Interviewer: The target is a CBS domain-containing protein from Streptomyces: MTPVQTRSDHPSTPPTADPHVWADMTVEVALAVMHGARTARLIILDADGRRTGLVTRTQLTGFRASPAYTDRARLSELSPAQAAPRP

The starting binder is a nanobody, numbered sequentially along its chain: QVQLQESGGGLVQAGDSLRLSCAASGRTSSIYLVGWFRQAPGKEREFVAGIYWSSGEPHYADFVKGRFTISRDNVKNTVYLQMNSLKPEDTAVYYCAAIVRRTVGGTDRYPTYWGQGTQVTVSS

In silico complex, binder last:
Amino acid sequence: MTPVQTRSDHPSTPPTADPHVWADMTVEVALAVMHGARTARLIILDADGRRTGLVTRTQLTGFRASPAYTDRARLSELSPAQAAPRP
Amino acid sequence: QVQLQESGGGLVQAGDSLRLSCAASGRTSSIYLVGWFRQAPGKEREFVAGIYWSSGEPHYADFVKGRFTISRDNVKNTVYLQMNSLKPEDTAVYYCAAIVRRTVGGTDRYPTYWGQGTQVTVSS
């Protein structure tokens, strides 16, 4: 097709921002989302629709390498509880 | 506002198929992502499958292993979950959920709207 509208601007093109996902989605699904969207970052949403975090492909692959990891591990397991360390 | 209505649940035997439907109404043009979750007695709710509204790209939890297929009817604002080769372990209440993009006062929010759930029971 002659006109290529992807990447032209936000209102008329497919996603140009990091995909938003539920915290209940698994790390494996999140990696698949990153692959399909051609991005290395995802925005994690809580139940109220608030952004609670941003996760990178590197963080996910690092977590996947951990000894306790299973393919059912959720993104919420990367985000520590309410008392999580902060810089 | 978005309302979601699930249908298609029921009692079946192991190996059977069921198709769940999630009909969306209201401000459906703002839907971003629709998904299916399930909750068995005594367990936490878990993600089953999702589909991005604009692209139609599906995503599945690994336990699905190709047995379930999520799809969207482009005209009817309805998302389907085709469940094949059902196992007793699939017994749960299945919920449809939608992330809706909403801008209020210049701030984007992504609230989740939930259906009421439909029971799927798979006997051995």

Designer: All structures and binding effects here are computed estimates, and none has been tested experimentally.

Interviewer: The first round is Y32T/Y110L. In the nanobody's CDR1, Y32 rests against target H20 and hydrogen-bonds to its backbone, while Y110 in CDR3 contacts target H20 and L45. Does the pair reduce binding?

Designer: Yes, predicted binding falls sharply. L110 keeps both neighbors, but T32 has no lasting contact and the pose shifts. Threonine may be too short to reach H20, though either mutation could be responsible. The starting design remains the reference.

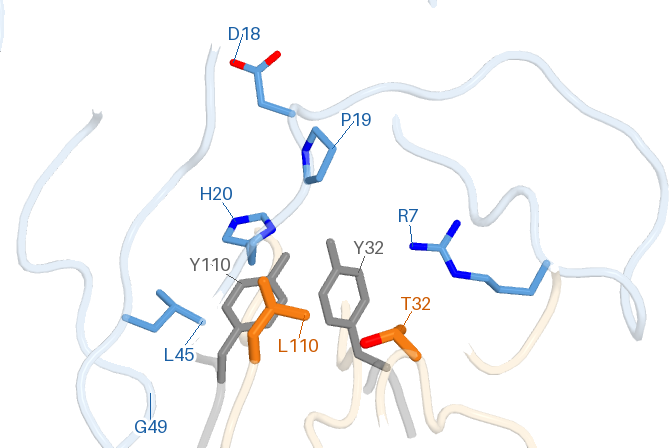
Y32T/Y110L near target H20 and L45, with old side chains gray, new ones orange and target residues blue. In every panel, a dashed line is a polar contact in that particular model; the text follows the consensus of the predictions, so the two can differ.

Interviewer: I99 in CDR3 sits against target W22 and L45. What's I99L likely to do to binding?

Designer: Likely enhance it a great deal, and this becomes the reference. Leucine touches the same residues, so the contacts alone don't explain the gain. It is similarly hydrophobic but branches farther from the backbone, which may fit this patch better.

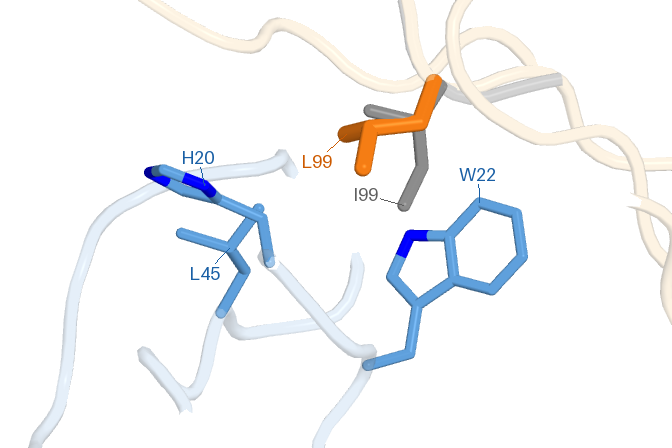
I99L with target H20, W22 and L45.

Interviewer: L33 in CDR1 contacts target W22 and M25, and T112 in CDR3 both touches and hydrogen-bonds to W22. Is L33R/T112S predicted to strengthen or weaken binding?

Designer: To weaken it greatly. The nanobody adopts a different pose, with neither new residue holding a contact. Arginine brings charge to a hydrophobic spot and serine lacks threonine's methyl group, so both are plausible causes.

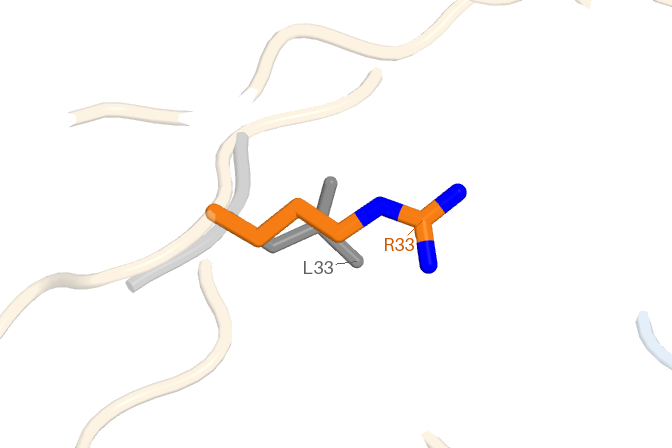
L33R, with the old binder overlaid on the new pose and no target residue near enough to draw.

Interviewer: P58 in CDR2 has no consistent contact with the target. What consequence does P58T have?

Designer: Essentially none for predicted binding. Threonine doesn't engage the target either, which probably explains the tolerance. The reference keeps its proline.

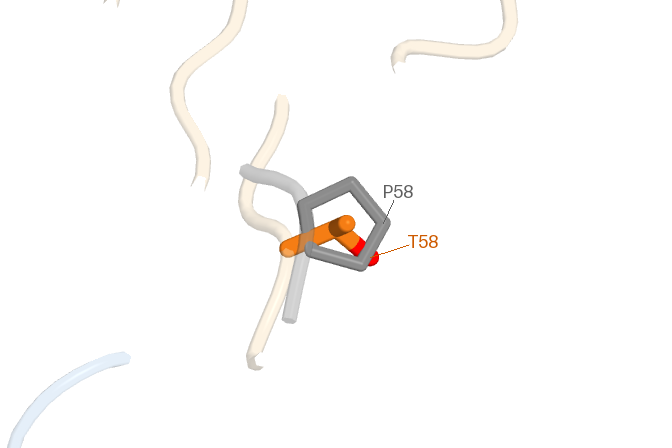
P58T, with no target residue near enough to draw.

Interviewer: L33I/G35L changes the leucine beside target W22 and M25, plus a CDR1 glycine that only grazes W22. Does it reduce binding?

Designer: Yes, severely, by prediction. No reliable pose emerges, so I can't describe new contacts. There may be no room for a side chain at 35, or isoleucine's branching may fit poorly at 33.

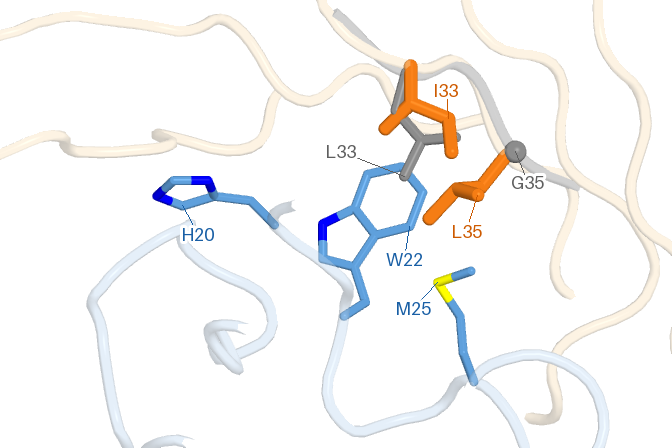
L33I/G35L overlaid on the earlier pose, with target H20, W22 and M25.

Interviewer: Y52 in CDR2 hydrogen-bonds to the backbone of target H20 and leans on V33. Y110 lies against target H20 and L45. What's Y52L/Y110R likely to do?

Designer: Likely diminish binding substantially. The pose shifts, leaving L52 just brushing target T26, V29 and D71. R110 forms a salt bridge with target E28 but also lies against the like-charged R64. Binder Y32 loses its packing with H20, and L33 with W22. The new salt bridge apparently can't make up for that.

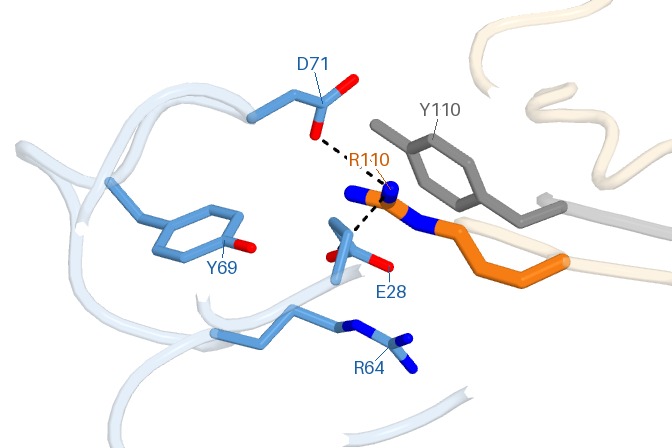
Y110R with target E28, R64, Y69 and D71, the old binder overlaid on the new pose.

Interviewer: Y32L/Y52R replaces both tyrosines that hydrogen-bond to the backbone of target H20. Is it predicted to strengthen or weaken binding?

Designer: To weaken it markedly. L32 makes no stable contact, and R52 only skims target V33 and A37. Binder L99 now touches H20, but that seems a poor substitute for the lost hydrogen bonds.

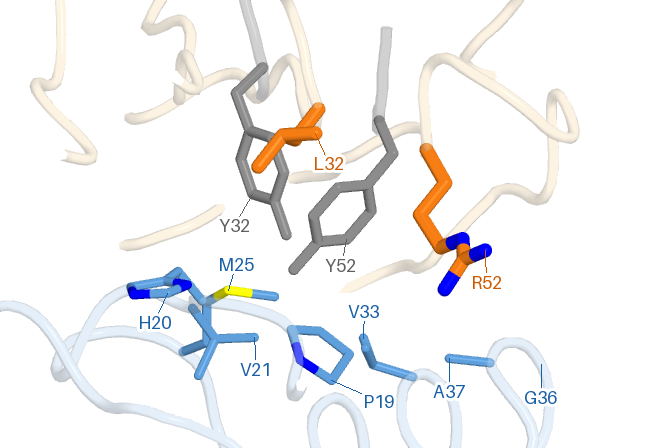
Y32L/Y52R with target residues including H20, V33 and A37.

Interviewer: V34 and G35 in CDR1 are both at the fringe of target W22. What consequence does V34A/G35H have?

Designer: Predicted binding becomes far weaker, and the pose is too uncertain to interpret. Both variants that enlarge G35 fare badly, which suggests crowding near W22. Each carries another mutation, though, and here shrinking V34 could disturb the nanobody's own core.

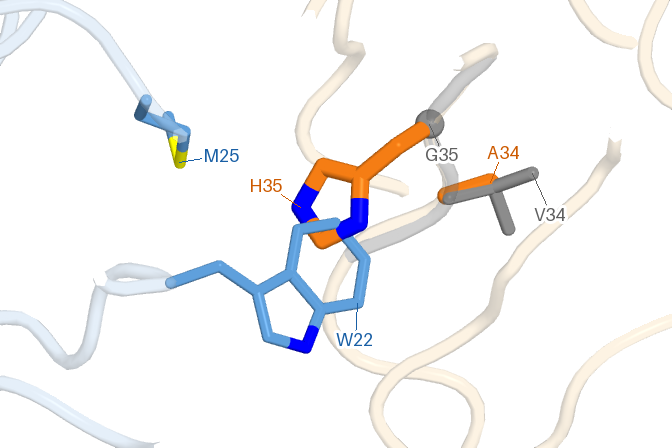
V34A/G35H overlaid on the earlier pose, with target W22 and M25.

Interviewer: L33F/Y52F puts a ring in place of the leucine touching target W22 and M25, and removes the hydroxyl from the tyrosine bonded to target H20. Does it reduce binding?

Designer: Yes, the predicted loss is large, again without a dependable pose. Phenylalanine could be too bulky at 33, and at 52 it can't make the side-chain hydrogen bond. I can't separate those effects.

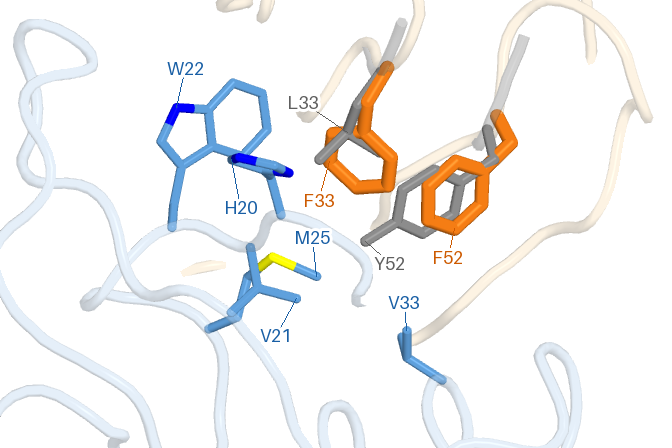
L33F/Y52F overlaid on the earlier pose, with target residues including H20, W22, M25 and V33.

Interviewer: What's Y52M alone likely to do, given the tyrosine's contacts with target V33 and the H20 backbone?

Designer: Likely diminish binding heavily. Methionine holds neither contact, although binder L99 picks up H20. This isolates position 52, and suggests that a flexible hydrophobic chain can't replace a rigid ring tipped with a hydroxyl.

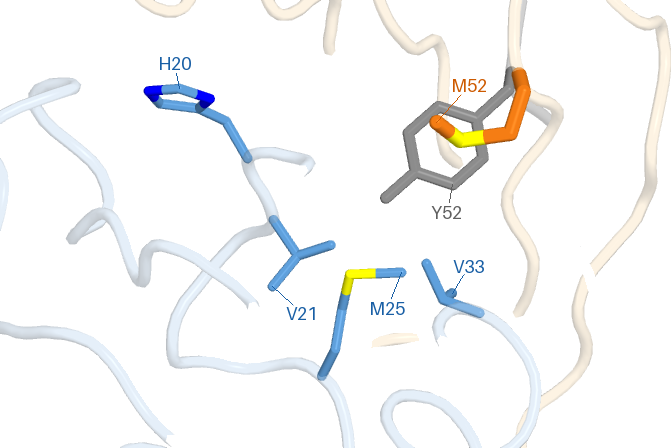
Y52M with target H20, V21, M25 and V33.

Interviewer: Y110Q swaps the ring against target H20 and L45 for an amide. Is it predicted to strengthen or weaken binding?

Designer: To weaken it. Glutamine keeps both contacts, hydrogen-bonds to H20 and makes a backbone-to-backbone hydrogen bond with target G49. Despite those additions, the broad aromatic surface seems to be worth more.

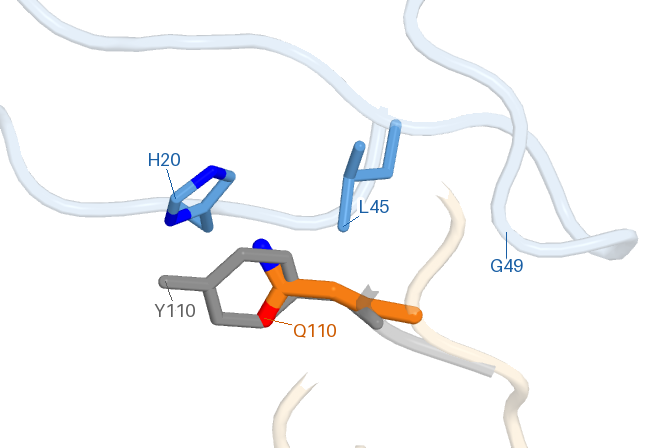
Y110Q with target H20, L45 and G49.

Interviewer: T112 nestles against target W22 and hydrogen-bonds to it. What consequence does T112I have?

Designer: Binding is predicted to become much weaker. Isoleucine still touches W22 and also reaches target G49, but the hydrogen bond is gone. The site probably needs a small polar partner for the tryptophan. The earlier serine kept a hydroxyl, but came with L33R, so it can't settle the matter.

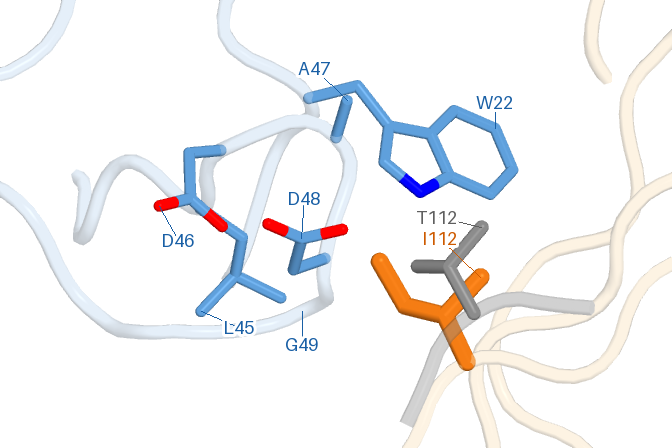
T112I with target residues including W22 and G49.

Interviewer: Y110N puts a shorter amide where tyrosine meets target H20 and L45. Does it reduce binding?

Designer: Yes, and the predicted drop is large. Asparagine hydrogen-bonds to H20 and, backbone to backbone, to target G49, as glutamine does. It keeps L45 but no longer packs against H20. That fits the idea that covering H20 matters more than simply bonding to it.

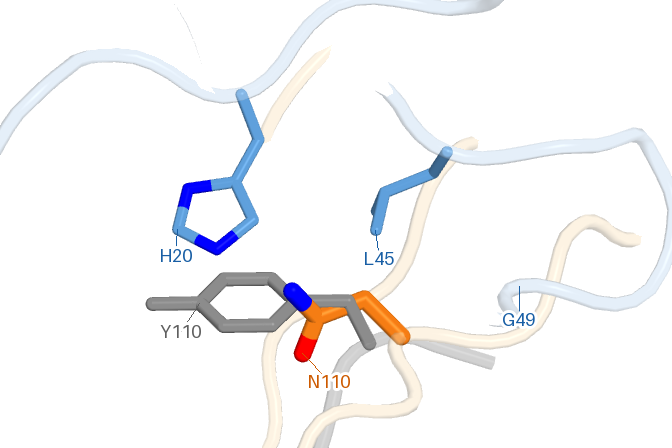
Y110N with target H20, L45 and G49.

Interviewer: Y32 has its ring against target H20 and a hydrogen bond to that residue's backbone. What's Y32F likely to do?

Designer: Likely diminish binding considerably. The ring still meets H20, and binder L99 gains contact there too, but the hydrogen bond disappears. Since only a hydroxyl is removed, this is strong evidence that the bond matters.

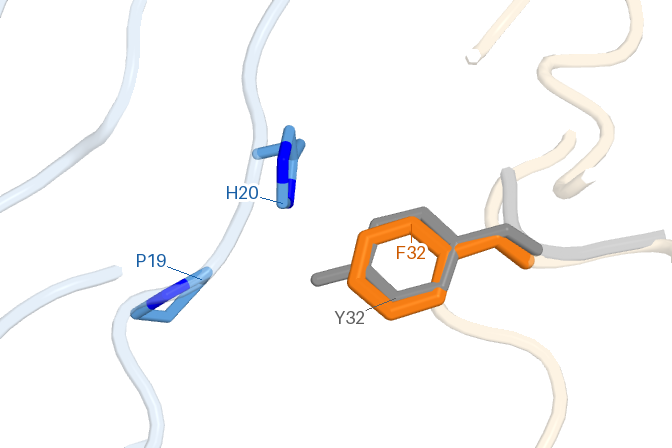
Y32F with target P19 and H20.

Interviewer: In CDR3, A98 just grazes target W22, and P111 lightly brushes target D48 and G49. Is A98Y/P111D predicted to strengthen or weaken binding?

Designer: To strengthen it, so both mutations join I99L in the reference. The new residues hardly engage the target, with Y98 skimming W22 and D111 skimming D48. However, binder Y110 gains a hydrogen bond to target H20, and T112 gains one to the backbone of target A47. The loop may settle into a more useful shape, though I can't credit either mutation alone.

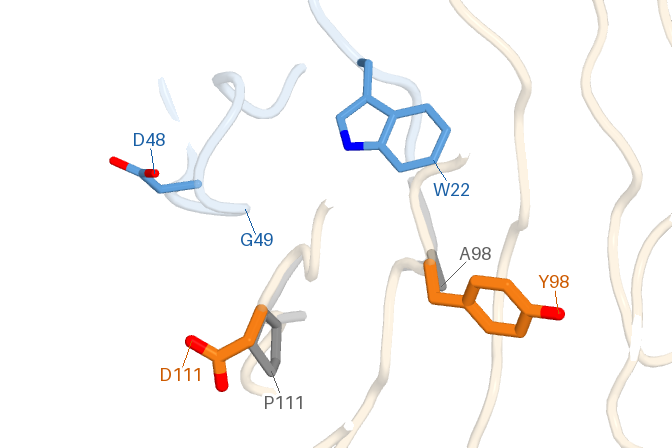
A98Y/P111D with target W22, D48 and G49.

Interviewer: E57 in CDR2 lies at the edge of target A32 and G36. Y110 now hydrogen-bonds to target H20 as well as touching it and L45. What consequence does E57H/Y110L have?

Designer: Predicted binding becomes weaker. H57 has no persistent contact, and L110 keeps H20 but loses the hydrogen bond and L45. Framework residue F37 gains contact with target D24. Losing the tyrosine is a plausible cause, given the other variants at 110, but E57H may contribute.

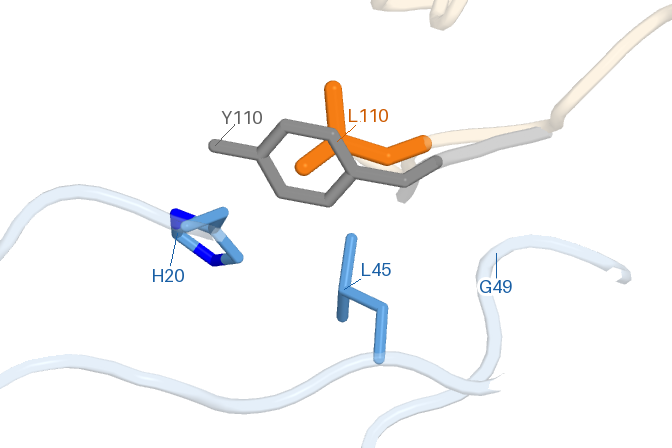
Y110L with target H20, L45 and G49.

Interviewer: H59 in CDR2 lies along the target helix at V29, A32 and V33, while L99 meets target W22 and L45. Does H59I/L99V reduce binding?

Designer: Yes, steeply, in the prediction. I59 touches target M25 and V33, giving up V29 and A32. Nearby contacts rearrange, with binder F47 reaching target W22 and Y52 reaching target P19. V99 keeps its neighbors, but it branches close to the backbone like the original isoleucine and is smaller, so it may fill the space less well. Either mutation could account for the loss.

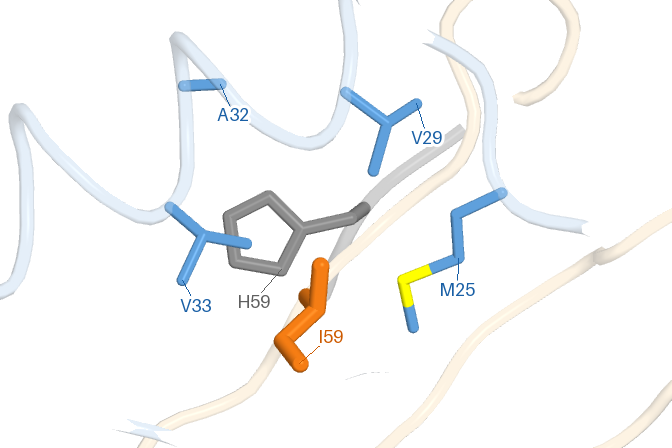
H59I with target M25, V29, A32 and V33.

Interviewer: Y32K puts a flexible, charged chain in place of the ring that touches and hydrogen-bonds to target H20. What's it likely to do?

Designer: Likely diminish binding drastically. Lysine finds no lasting partner. Binder Y110 also loses its hydrogen bond to H20, and T112 its packing against target D48. New contacts from binder F37 to target D24 and binder E57 to target G36 don't compensate. Y32 may help hold the whole arrangement around H20.

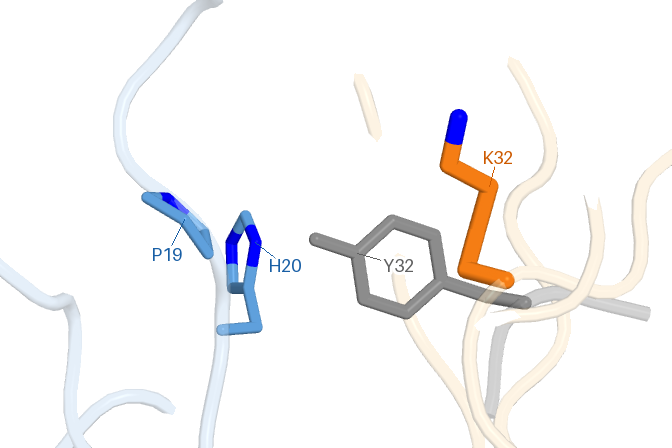
Y32K with target P19 and H20.

Interviewer: Which design is best overall?

Designer: The one carrying A98Y/I99L/P111D. It has a confidently modeled interface and is predicted to bind far better than the start.

Its sequence is: QVQLQESGGGLVQAGDSLRLSCAASGRTSSIYLVGWFRQAPGKEREFVAGIYWSSGEPHYADFVKGRFTISRDNVKNTVYLQMNSLKPEDTAVYYCAYLVRRTVGGTDRYDTYWGQGTQVTVSS

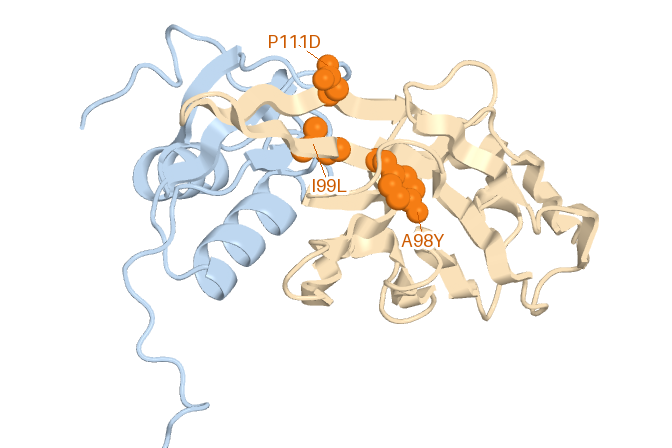
The final complex, with the target pale blue, the binder pale orange and the side chains that differ from the start as orange spheres.

Interviewer: What does this target want from a binder?

Designer: The predictions favor a close fit around the target strand bearing H20 and W22. For H20, that means tyrosines at binder positions 32 and 52, bonding to its backbone, and another at 110 covering both H20 and target L45. Position 32 needs the hydroxyl, and at 110 smaller amides fall short even when they hydrogen-bond.

Around W22, they favor leucine at 99 and a hydrogen-bonding threonine at 112, with binder L33, F37 and A97 completing the hydrophobic surroundings. Y98 and D111 help as a pair, perhaps by positioning CDR3. Binder F47 and H59 cover the target helix around V29, and framework E44 and R45 form salt bridges with target R74 and D24, though none of these is tested alone. Position 58 tolerates threonine.

The predictions argue against replacing the three tyrosines or trading the hydroxyl at 112 for hydrophobic bulk. Changing L33 or enlarging G35 also looks risky, although that evidence comes only from paired mutations.